The target was a bacterial FCP1 homology domain-containing protein, possibly a single domain of it.

Target sequence: MNIYLDIDGVILANDIQEAKHSKEFIKYLTDNHNVYWLTTHCKGDAEYTVNFVSRYFDPETIELLKKIKPTNWDTLKTEAIDFDKPFLWFDDQLFDSEKDELDCRNLLDSWIEIDLSKNVDQLKDLIENFPSKSNG

Starting nanobody, numbered sequentially along the chain: QVQLVESGGGLVQPGGSLRLSCVDSRSSGRILKANWYRQAPGKERELVAALFVGGFENYADSVKGRFTISRDNAKNTVYLQMRDLKPEDTAVYYCNLIYQPGLRRLPWGQGTQVTVSS

In silico complex, binder last:
């Protein structure tokens, strides 16, 4: 399926440090799904995005991040989403207008809210709860 | 004080059908994953079906093609449609809901008894 992945508050914590379990989470996503950057740090150039975050991750994780595809959007992240295909969107916060775009399509549940302040282990818990992708 | 309420169980003949319902009496938020488990007397509780957001479904091998998990977003209700019931399906059925973002599991409800017998 298509995965849209934010950086800030998801794989990178507020103190500009790697989120707990982010390596395992990124590996799971890139091994099993079509992963796209959906972040203010990516406006069509995935190489720029990886260079931006490279100082926060180890070399093995950086190699995984290079597998993530770019998106291009102007005002709202929803501009880059392919609504005709199954997707999940990992983000800590959406604008009200982005929530409305999802909700009017009955797709608000496709947004997986990340809140590491409530659950520091959330990325690991998500891996453990993710469905079997290929044989479902 | 029981927050999860399972219903729709009963006595049916082999080959019959039932639809179980699971309601969170507080409507506690956005569901990430819904699960149905069952427990027969003297056995461990086993996962029967799971529904993850985005429409992903998983089933135990023993129920594939006979059971269907679904959700009504408007009512915030989770269902288990059971068809072609067999004596081996006799158990108490429990739902389990996982909410986002914290991924909190609610305590078990009382369950609903399904009995398949002639």
């Amino acid at each position: 399926m298509n995965i849209y992945l934010d950086i800030d508050g998801v794989i990178l914590a507020n103190d500009i440090q790697e989120a707990k379990h982010s390596k395992e989470f990124i590996k799971y996503l890139t091994d099993n799904h079509n992963v796209y950057w959906l972040t203010t740090h990516c406006k069509g150039d995935a190489e720029y995005t990886v260079n931006f975050v490279s100082r926060y991750f180890d070399p093995e994780t950086i190699e995984l991040l290079k597998k993530i595809k770019p998106t291009n959007w102007d005002t709202l992240k929803t501009e880059a989403i392919d609504f005709d295909k199954p997707f999940l969107w990992f983000d800590d916060q959406l604008f009200d207008s982005e929530k409305d775009e999802l909700d009017c399509r009955n797709l608000l549940d496709s947004w997986i809210e990340i809140d590491l302040s409530k659950n520091v282990d959330q990325l690991k818990d998500l891996i453990e709860n993710f469905p079997s992708k290929s044989n479902g | 004080q029981v927050q999860l309420v399972e219903s729709g169980g009963g006595l049916v003949q082999p080959g019959g059908s039932l639809r179980l319902s699971c309601v969170d009496s507080r409507s506690s938020g956005r569901i990430l994953k819904a699960n149905w488990y069952r427990q027969a007397p003297g056995k461990e509780r086993e996962l029967v079906a799971a529904l993850f957001v985005g429409g992903f479904e998983n089933y135990a091998d023993s129920v594939k093609g006979r059971f269907t998990i679904s959700r009504d977003n408007a009512k915030n209700t989770v269902y288990l449609q059971m068809r072609d019931l067999k004596p081996e399906d006799t158990a108490v059925y429990y739902c389990n809901l996982i909410y986002q973002p914290g991924l909190r599991r609610l305590p078990w409800g009382q369950g609903t008894q399904v009995t398949v017998s002639s």

All structures and outcomes were computed rather than measured, so every statement about binding is a prediction.

The first step, Phe56Ile in the binder's CDR2, left the modelled interface about as good as before. Isoleucine lay against target Met1 and Pro131 just as phenylalanine had, suggesting that these contacts did not require an aromatic ring. The starting sequence remained the working design.

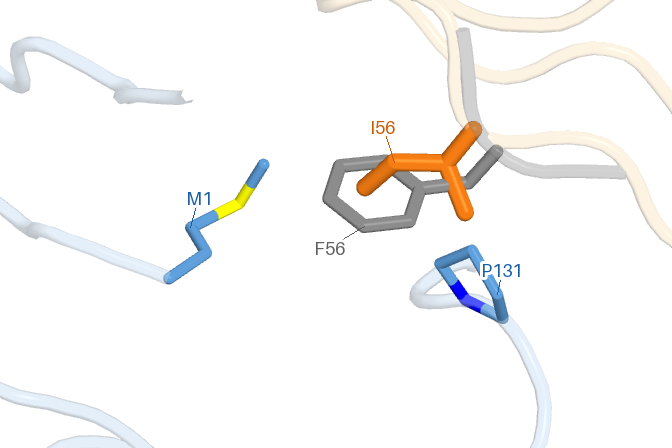
Phe56Ile is shown beside target Met1 and Pro131, with the old side chain gray, the new one orange and target residues blue. The close-ups each come from a single predicted structure, whose polar contacts are dashed; a bond that most other predictions lack is treated as absent in the text.

Gly102Thr in CDR3 scored above the working design and was carried forward. Threonine kept the backbone hydrogen bond to target Asn119 and added a contact with Lys118. Binder Gln100 also reached target Ile112, although binder Arg30 lost its salt bridge to Glu113. The added packing, and perhaps a less flexible loop, may have outweighed that loss.

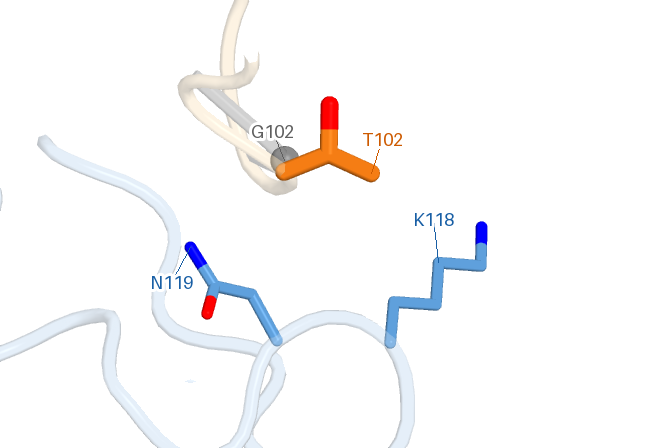
Gly102Thr is shown with target Lys118 and Asn119.

With Leu32Asn in CDR1, the modelled interface deteriorated sharply. Leucine had rested on target Ile112 and Leu126, whereas the variant could not be placed reliably. A polar amide probably suited this hydrophobic patch poorly, and Leu32 was retained.

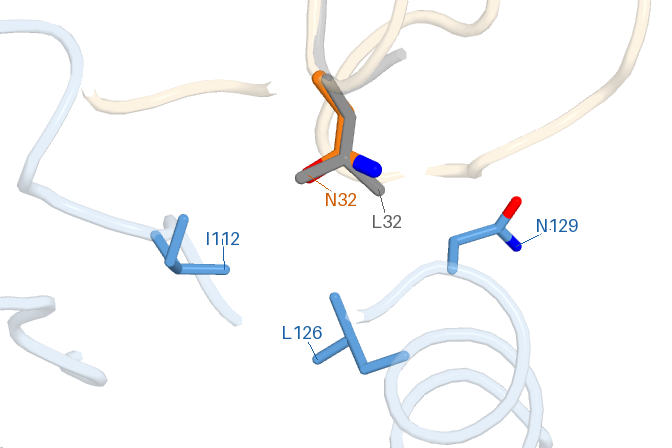
Leu32Asn is shown with target Ile112, Leu126 and Asn129.

Arg30Lys, also in CDR1, weakened the modelled interaction and was dropped. Lysine preserved the hydrogen bonds to the backbone of target Leu108 and Trp111 but lost arginine's packing on Trp111. Binder Pro101 and Thr102 also lost their packing on target Glu113 and Lys118, respectively. Positive charge alone apparently could not replace the broad, flat guanidinium group.

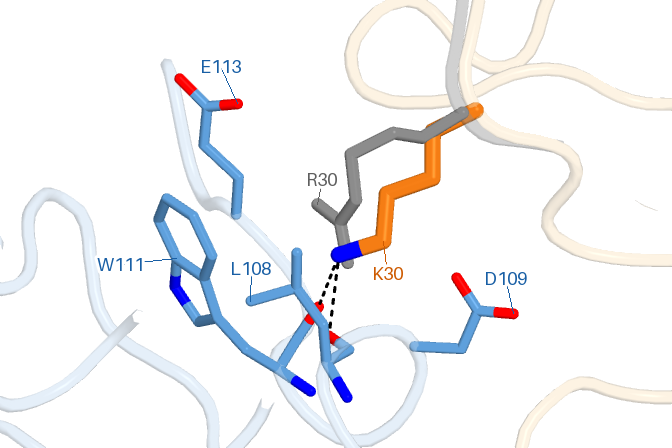
Arg30Lys is shown with target Leu108, Asp109, Trp111 and Glu113.

Phe52Pro in CDR2 scored far below the working design. The phenylalanine ring had covered a largely nonpolar patch formed by target Leu88, Asn129, Phe130 and Pro131, and without it no dependable binding arrangement emerged. Proline was probably too small to fill this site, so Phe52 stayed.

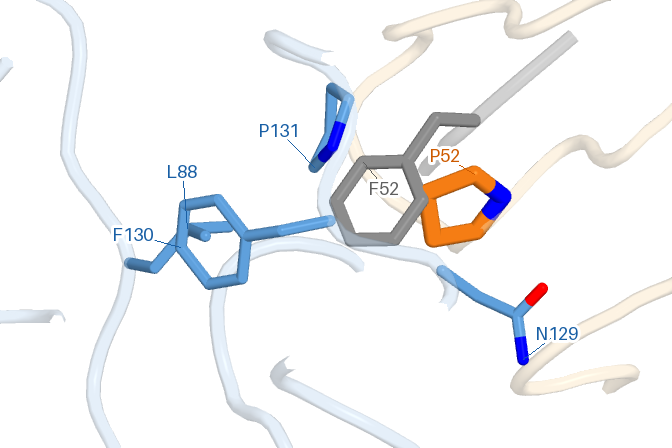
Phe52Pro is shown with target Leu88, Asn129, Phe130 and Pro131.

The CDR3 pair Thr102Asn + Leu103Ala made the binder less likely to bind, by the model, and was discarded. Asparagine only grazed target Lys118 and Asn119, losing the backbone hydrogen bond. Alanine still touched target Asp125 but no longer reached Gln122 or Leu126 on the same helix. Either loss could have been responsible.

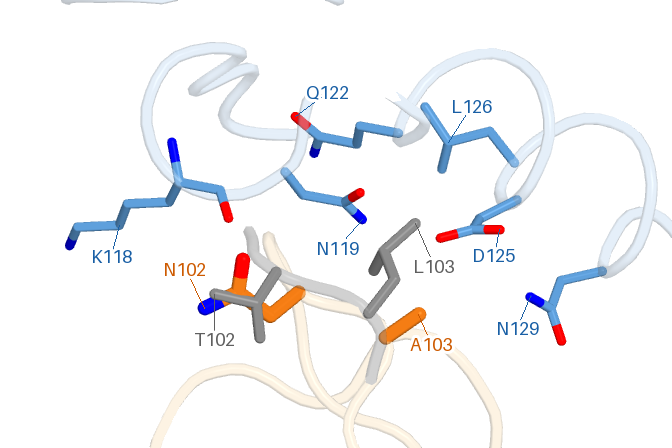
Thr102Asn + Leu103Ala is shown with target Lys118, Asn119, Gln122, Asp125, Leu126 and Asn129.

Pro101Tyr in CDR3 made the modelled interaction much weaker and was not kept. Proline had sat against target Glu113 and Asp115, its backbone hydrogen-bonded to Gln122. The variant had no well-defined position on the target, perhaps because tyrosine was too bulky here.

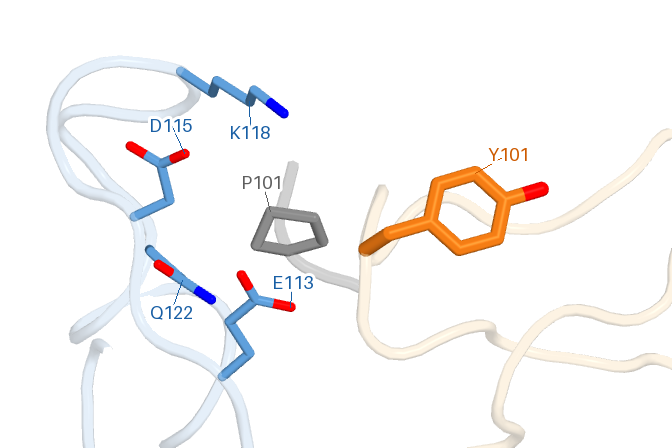
Pro101Tyr is shown with target Glu113, Asp115, Lys118 and Gln122.

Phe56Leu + Leu103Arg fell far below the working design and was rejected. The original residues had contacted target Met1 and Pro131, and Gln122, Asp125 and Leu126, respectively, but the new complex was too uncertain to assign contacts. Since position 56 had tolerated isoleucine, a charge beside target Leu126 was the likelier cause, though neither substitution was tested alone.

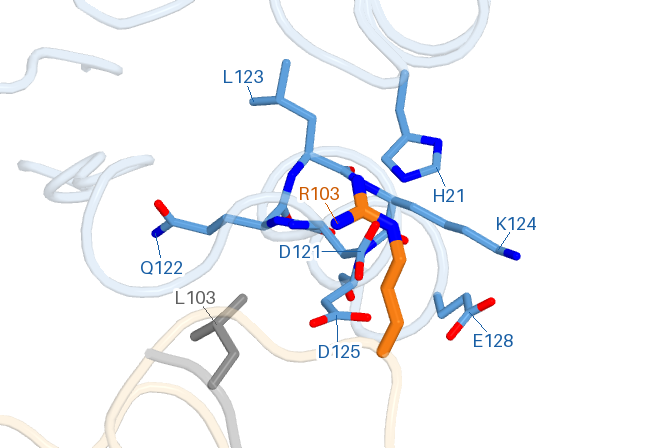
Leu103Arg is laid onto the earlier design's pose, with target residues including Gln122, Lys124 and Asp125.

The modelled interface deteriorated with Lys33Arg + Pro101Gly, and the pair was set aside. In CDR1, arginine kept lysine's hydrogen bond to the backbone of target Asn129 but not its packing. Glycine made no consistent contact, and its neighbours Gln100 and Thr102 lost their hydrogen bonds to target Glu113 and Asn119. Gains elsewhere, including a restored salt bridge from binder Arg30, did not compensate. CDR3 may have become too flexible, although the two effects were not separated.

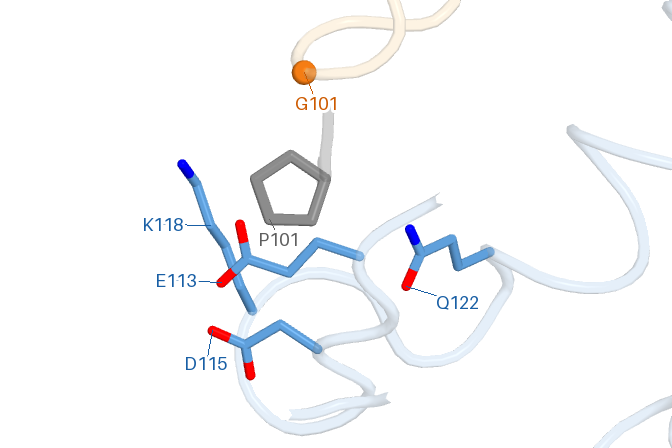
Pro101Gly is shown with target Glu113, Asp115, Lys118 and Gln122.

Phe52Thr left the binder far less likely to bind, by the model, and was dropped. The packing on target Leu88, Asn129, Phe130 and Pro131 gave way to an unresolved binding mode. Together with the proline result, this suggested that the site needed a large hydrophobic side chain.

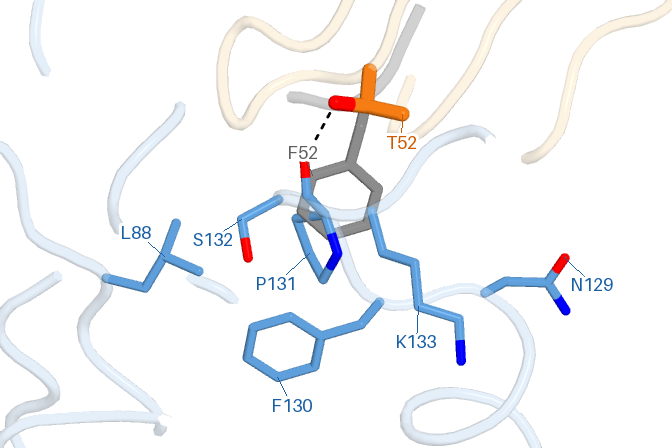
Phe52Thr is shown with target residues including Leu88, Asn129, Phe130 and Pro131.

Val53Ala in CDR2 strengthened the modelled interaction and joined the working design. Valine had pressed against target Asp109, whereas alanine only brushed Leu88, Asp109 and Ile112. The backbone of neighbouring Gly54 now hydrogen-bonded to target Asp109, and binder Phe56 reached Leu88, while binder Gln100 lost its contact with Ile112. The smaller side chain probably let the loop settle closer.

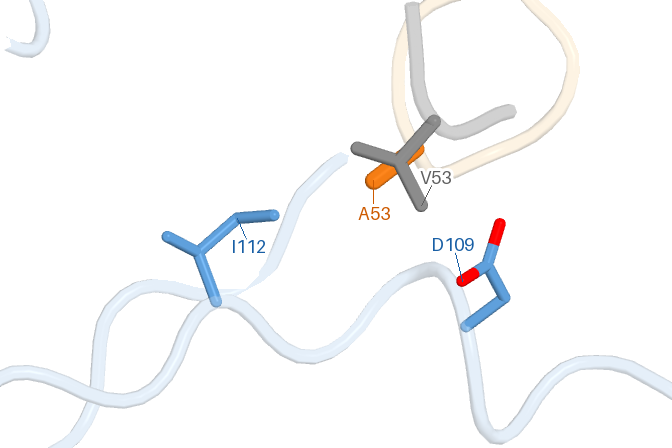
Val53Ala is shown with target Asp109 and Ile112.

Pro101Ile scored level with the working design, which therefore kept proline. Isoleucine maintained the packing on target Glu113 and Asp115, added Lys118, and hydrogen-bonded through its backbone to Asn119 instead of Gln122. Gains at binder Arg30, Arg71 and Gln100 came with losses at Leu32, Phe52 and Gly54. A medium-sized aliphatic residue thus seemed acceptable here, even without proline's ring.

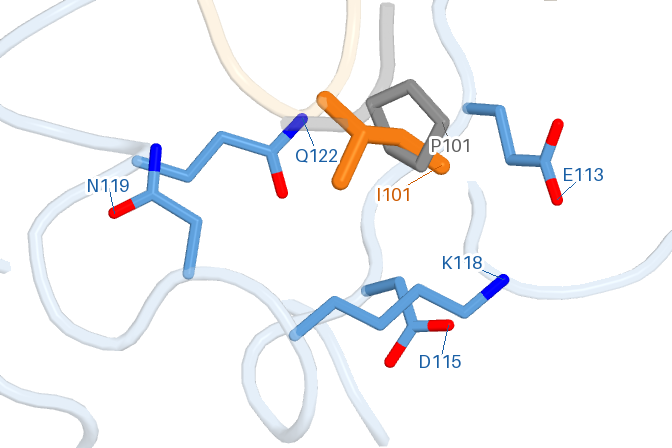
Pro101Ile is shown with target Glu113, Asp115, Lys118, Asn119 and Gln122.

Ala53Glu + Ile98Met caused a large deterioration in the modelled interface and was discarded. Ala53 had lain close to target Asp109, and Ile98 in CDR3 had only skimmed Asn129, but the variant yielded no trustworthy complex. Glutamate may have crowded the site and repelled Asp109, though a contribution from methionine could not be excluded.

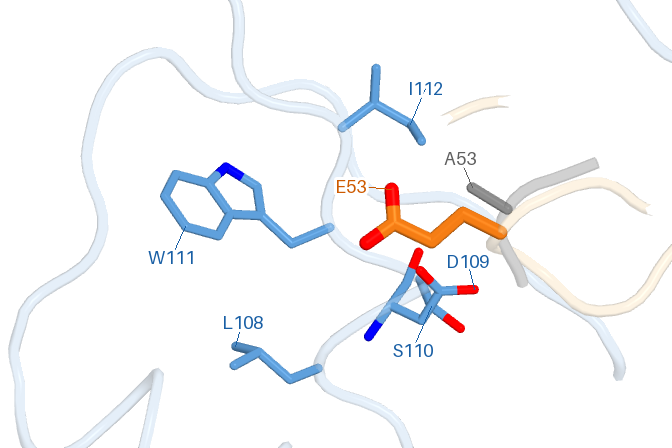
Ala53Glu is laid onto the earlier design's pose, with target Leu108 through Ile112.

With Arg30Phe, the modelled interaction became far weaker, so arginine stayed. The ring touched target Leu108 but could not donate hydrogen bonds to the backbone of Leu108 and Trp111, and the packing on Trp111 disappeared. Binder Lys33, Gly54 and Gln100 also lost hydrogen bonds, while Pro101 gained one, suggesting that Arg30 helped position all three loops.

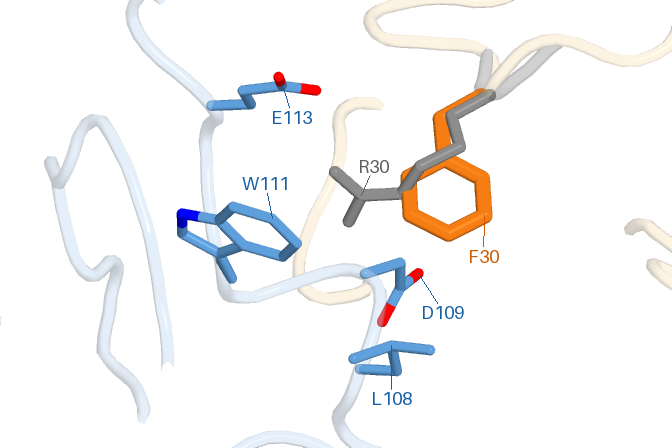
Arg30Phe is shown with target Leu108, Asp109, Trp111 and Glu113.

Arg30Asn + Gln100Tyr scored far below the working design and was not adopted. The pair replaced side chains that had hydrogen-bonded to the target backbone, at Leu108 and Trp111 and at Glu113, respectively, and no convincing placement was found. Asparagine was probably too short to stand in for arginine, but the tyrosine's share remained unknown.

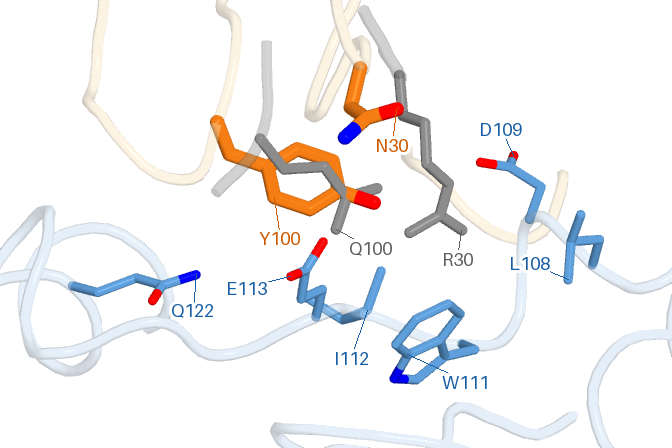
Arg30Asn + Gln100Tyr is shown with target residues including Leu108, Trp111 and Glu113.

The modelled interface improved with Ile98Leu + Leu103Met, and both CDR3 substitutions entered the working design. Leucine sat against target Asn129, which isoleucine had hardly reached, and methionine preserved the contacts with Gln122, Asp125 and Leu126. Binder Arg30 regained its salt bridge to target Glu113, and binder Asn58 met Asn135. The reshaped hydrophobic side chains may have fitted the helix better, but neither could be credited alone.

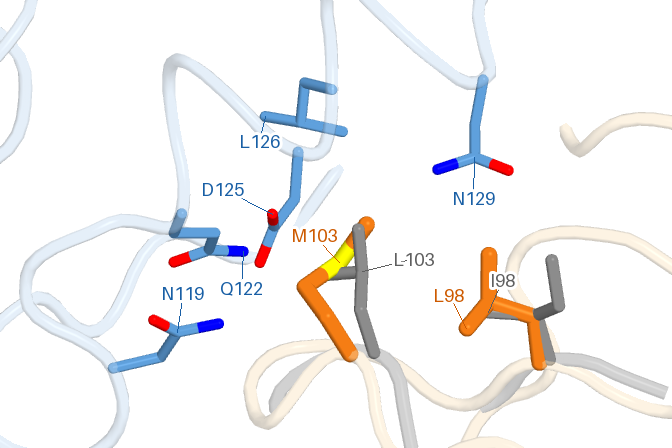
Ile98Leu + Leu103Met is shown with target Asn119, Gln122, Asp125, Leu126 and Asn129.

Pro101Asn made binding much less likely, by the model, and was rejected. Asparagine held none of proline's contacts with target Glu113, Asp115 and Gln122, and the binder shifted. Although CDR1 gained contacts around target Asp109, binder Leu32 left Ile112 and Leu126. Given the tolerance for isoleucine, the loss of nonpolar packing was a plausible cause.

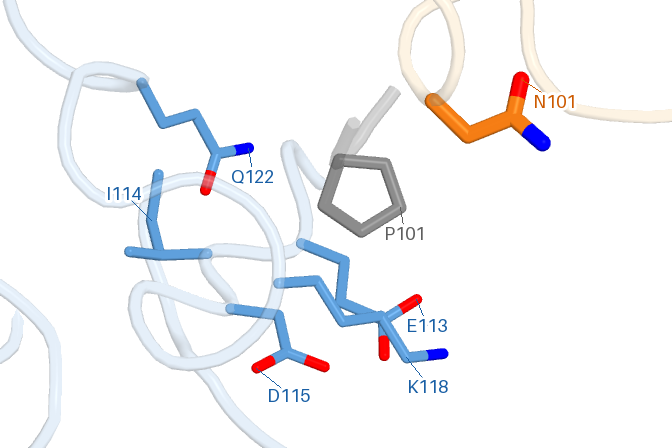
Pro101Asn is shown with target Glu113, Ile114, Asp115, Lys118 and Gln122.

Arg30Tyr greatly weakened the modelled interaction and was dropped. Tyrosine made only a glancing contact with target Glu113, losing the salt bridge, the backbone hydrogen bonds and the packing on Trp111. Binder Leu32, Phe52 and Gln100 also lost contacts, despite gains at Pro101. A hydroxyl on the ring apparently could not reproduce arginine's interactions.

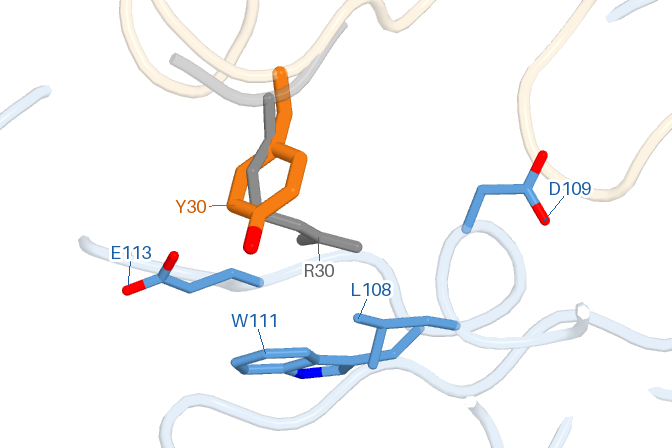
Arg30Tyr is shown with target Leu108, Asp109, Trp111 and Glu113.

The best design carried Val53Ala + Ile98Leu + Gly102Thr + Leu103Met. It scored far above the start, and its interface was predicted with moderate confidence.

Final sequence: QVQLVESGGGLVQPGGSLRLSCVDSRSSGRILKANWYRQAPGKERELVAALFAGGFENYADSVKGRFTISRDNAKNTVYLQMRDLKPEDTAVYYCNLLYQPTMRRLPWGQGTQVTVSS

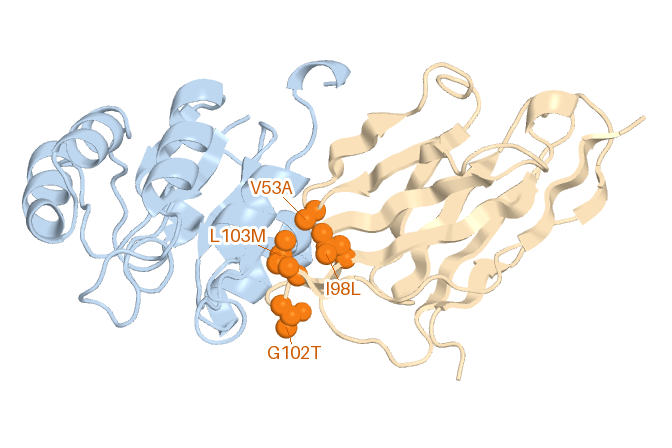
The final complex is shown with the target pale blue, the binder pale orange and the changed side chains as orange spheres.

For this target, the predictions favored arginine at binder position 30, engaging target Leu108, Trp111 and Glu113, together with hydrophobic anchors: binder Leu32 on Ile112 and Leu126, and binder Phe52 on the patch around Leu88 and Phe130. In CDR2, they favored a small residue at 53, letting Gly54 reach target Asp109, and accepted phenylalanine or isoleucine at 56. In CDR3, they favored proline or isoleucine at 101, threonine at 102 and, as a pair, leucine at 98 and methionine at 103 against the target helix. Binder Arg71, Gln100 and Arg105 supplied polar contacts to target Asp109, Glu113 and Asn129, respectively, but were never varied alone.

The predictions argued against replacing Arg30, making position 32 polar, shrinking Phe52, or placing tyrosine or asparagine at 101. Less certainly, because the evidence came from paired substitutions, they also disfavored glutamate at 53, glycine at 101, and alanine or arginine at 103.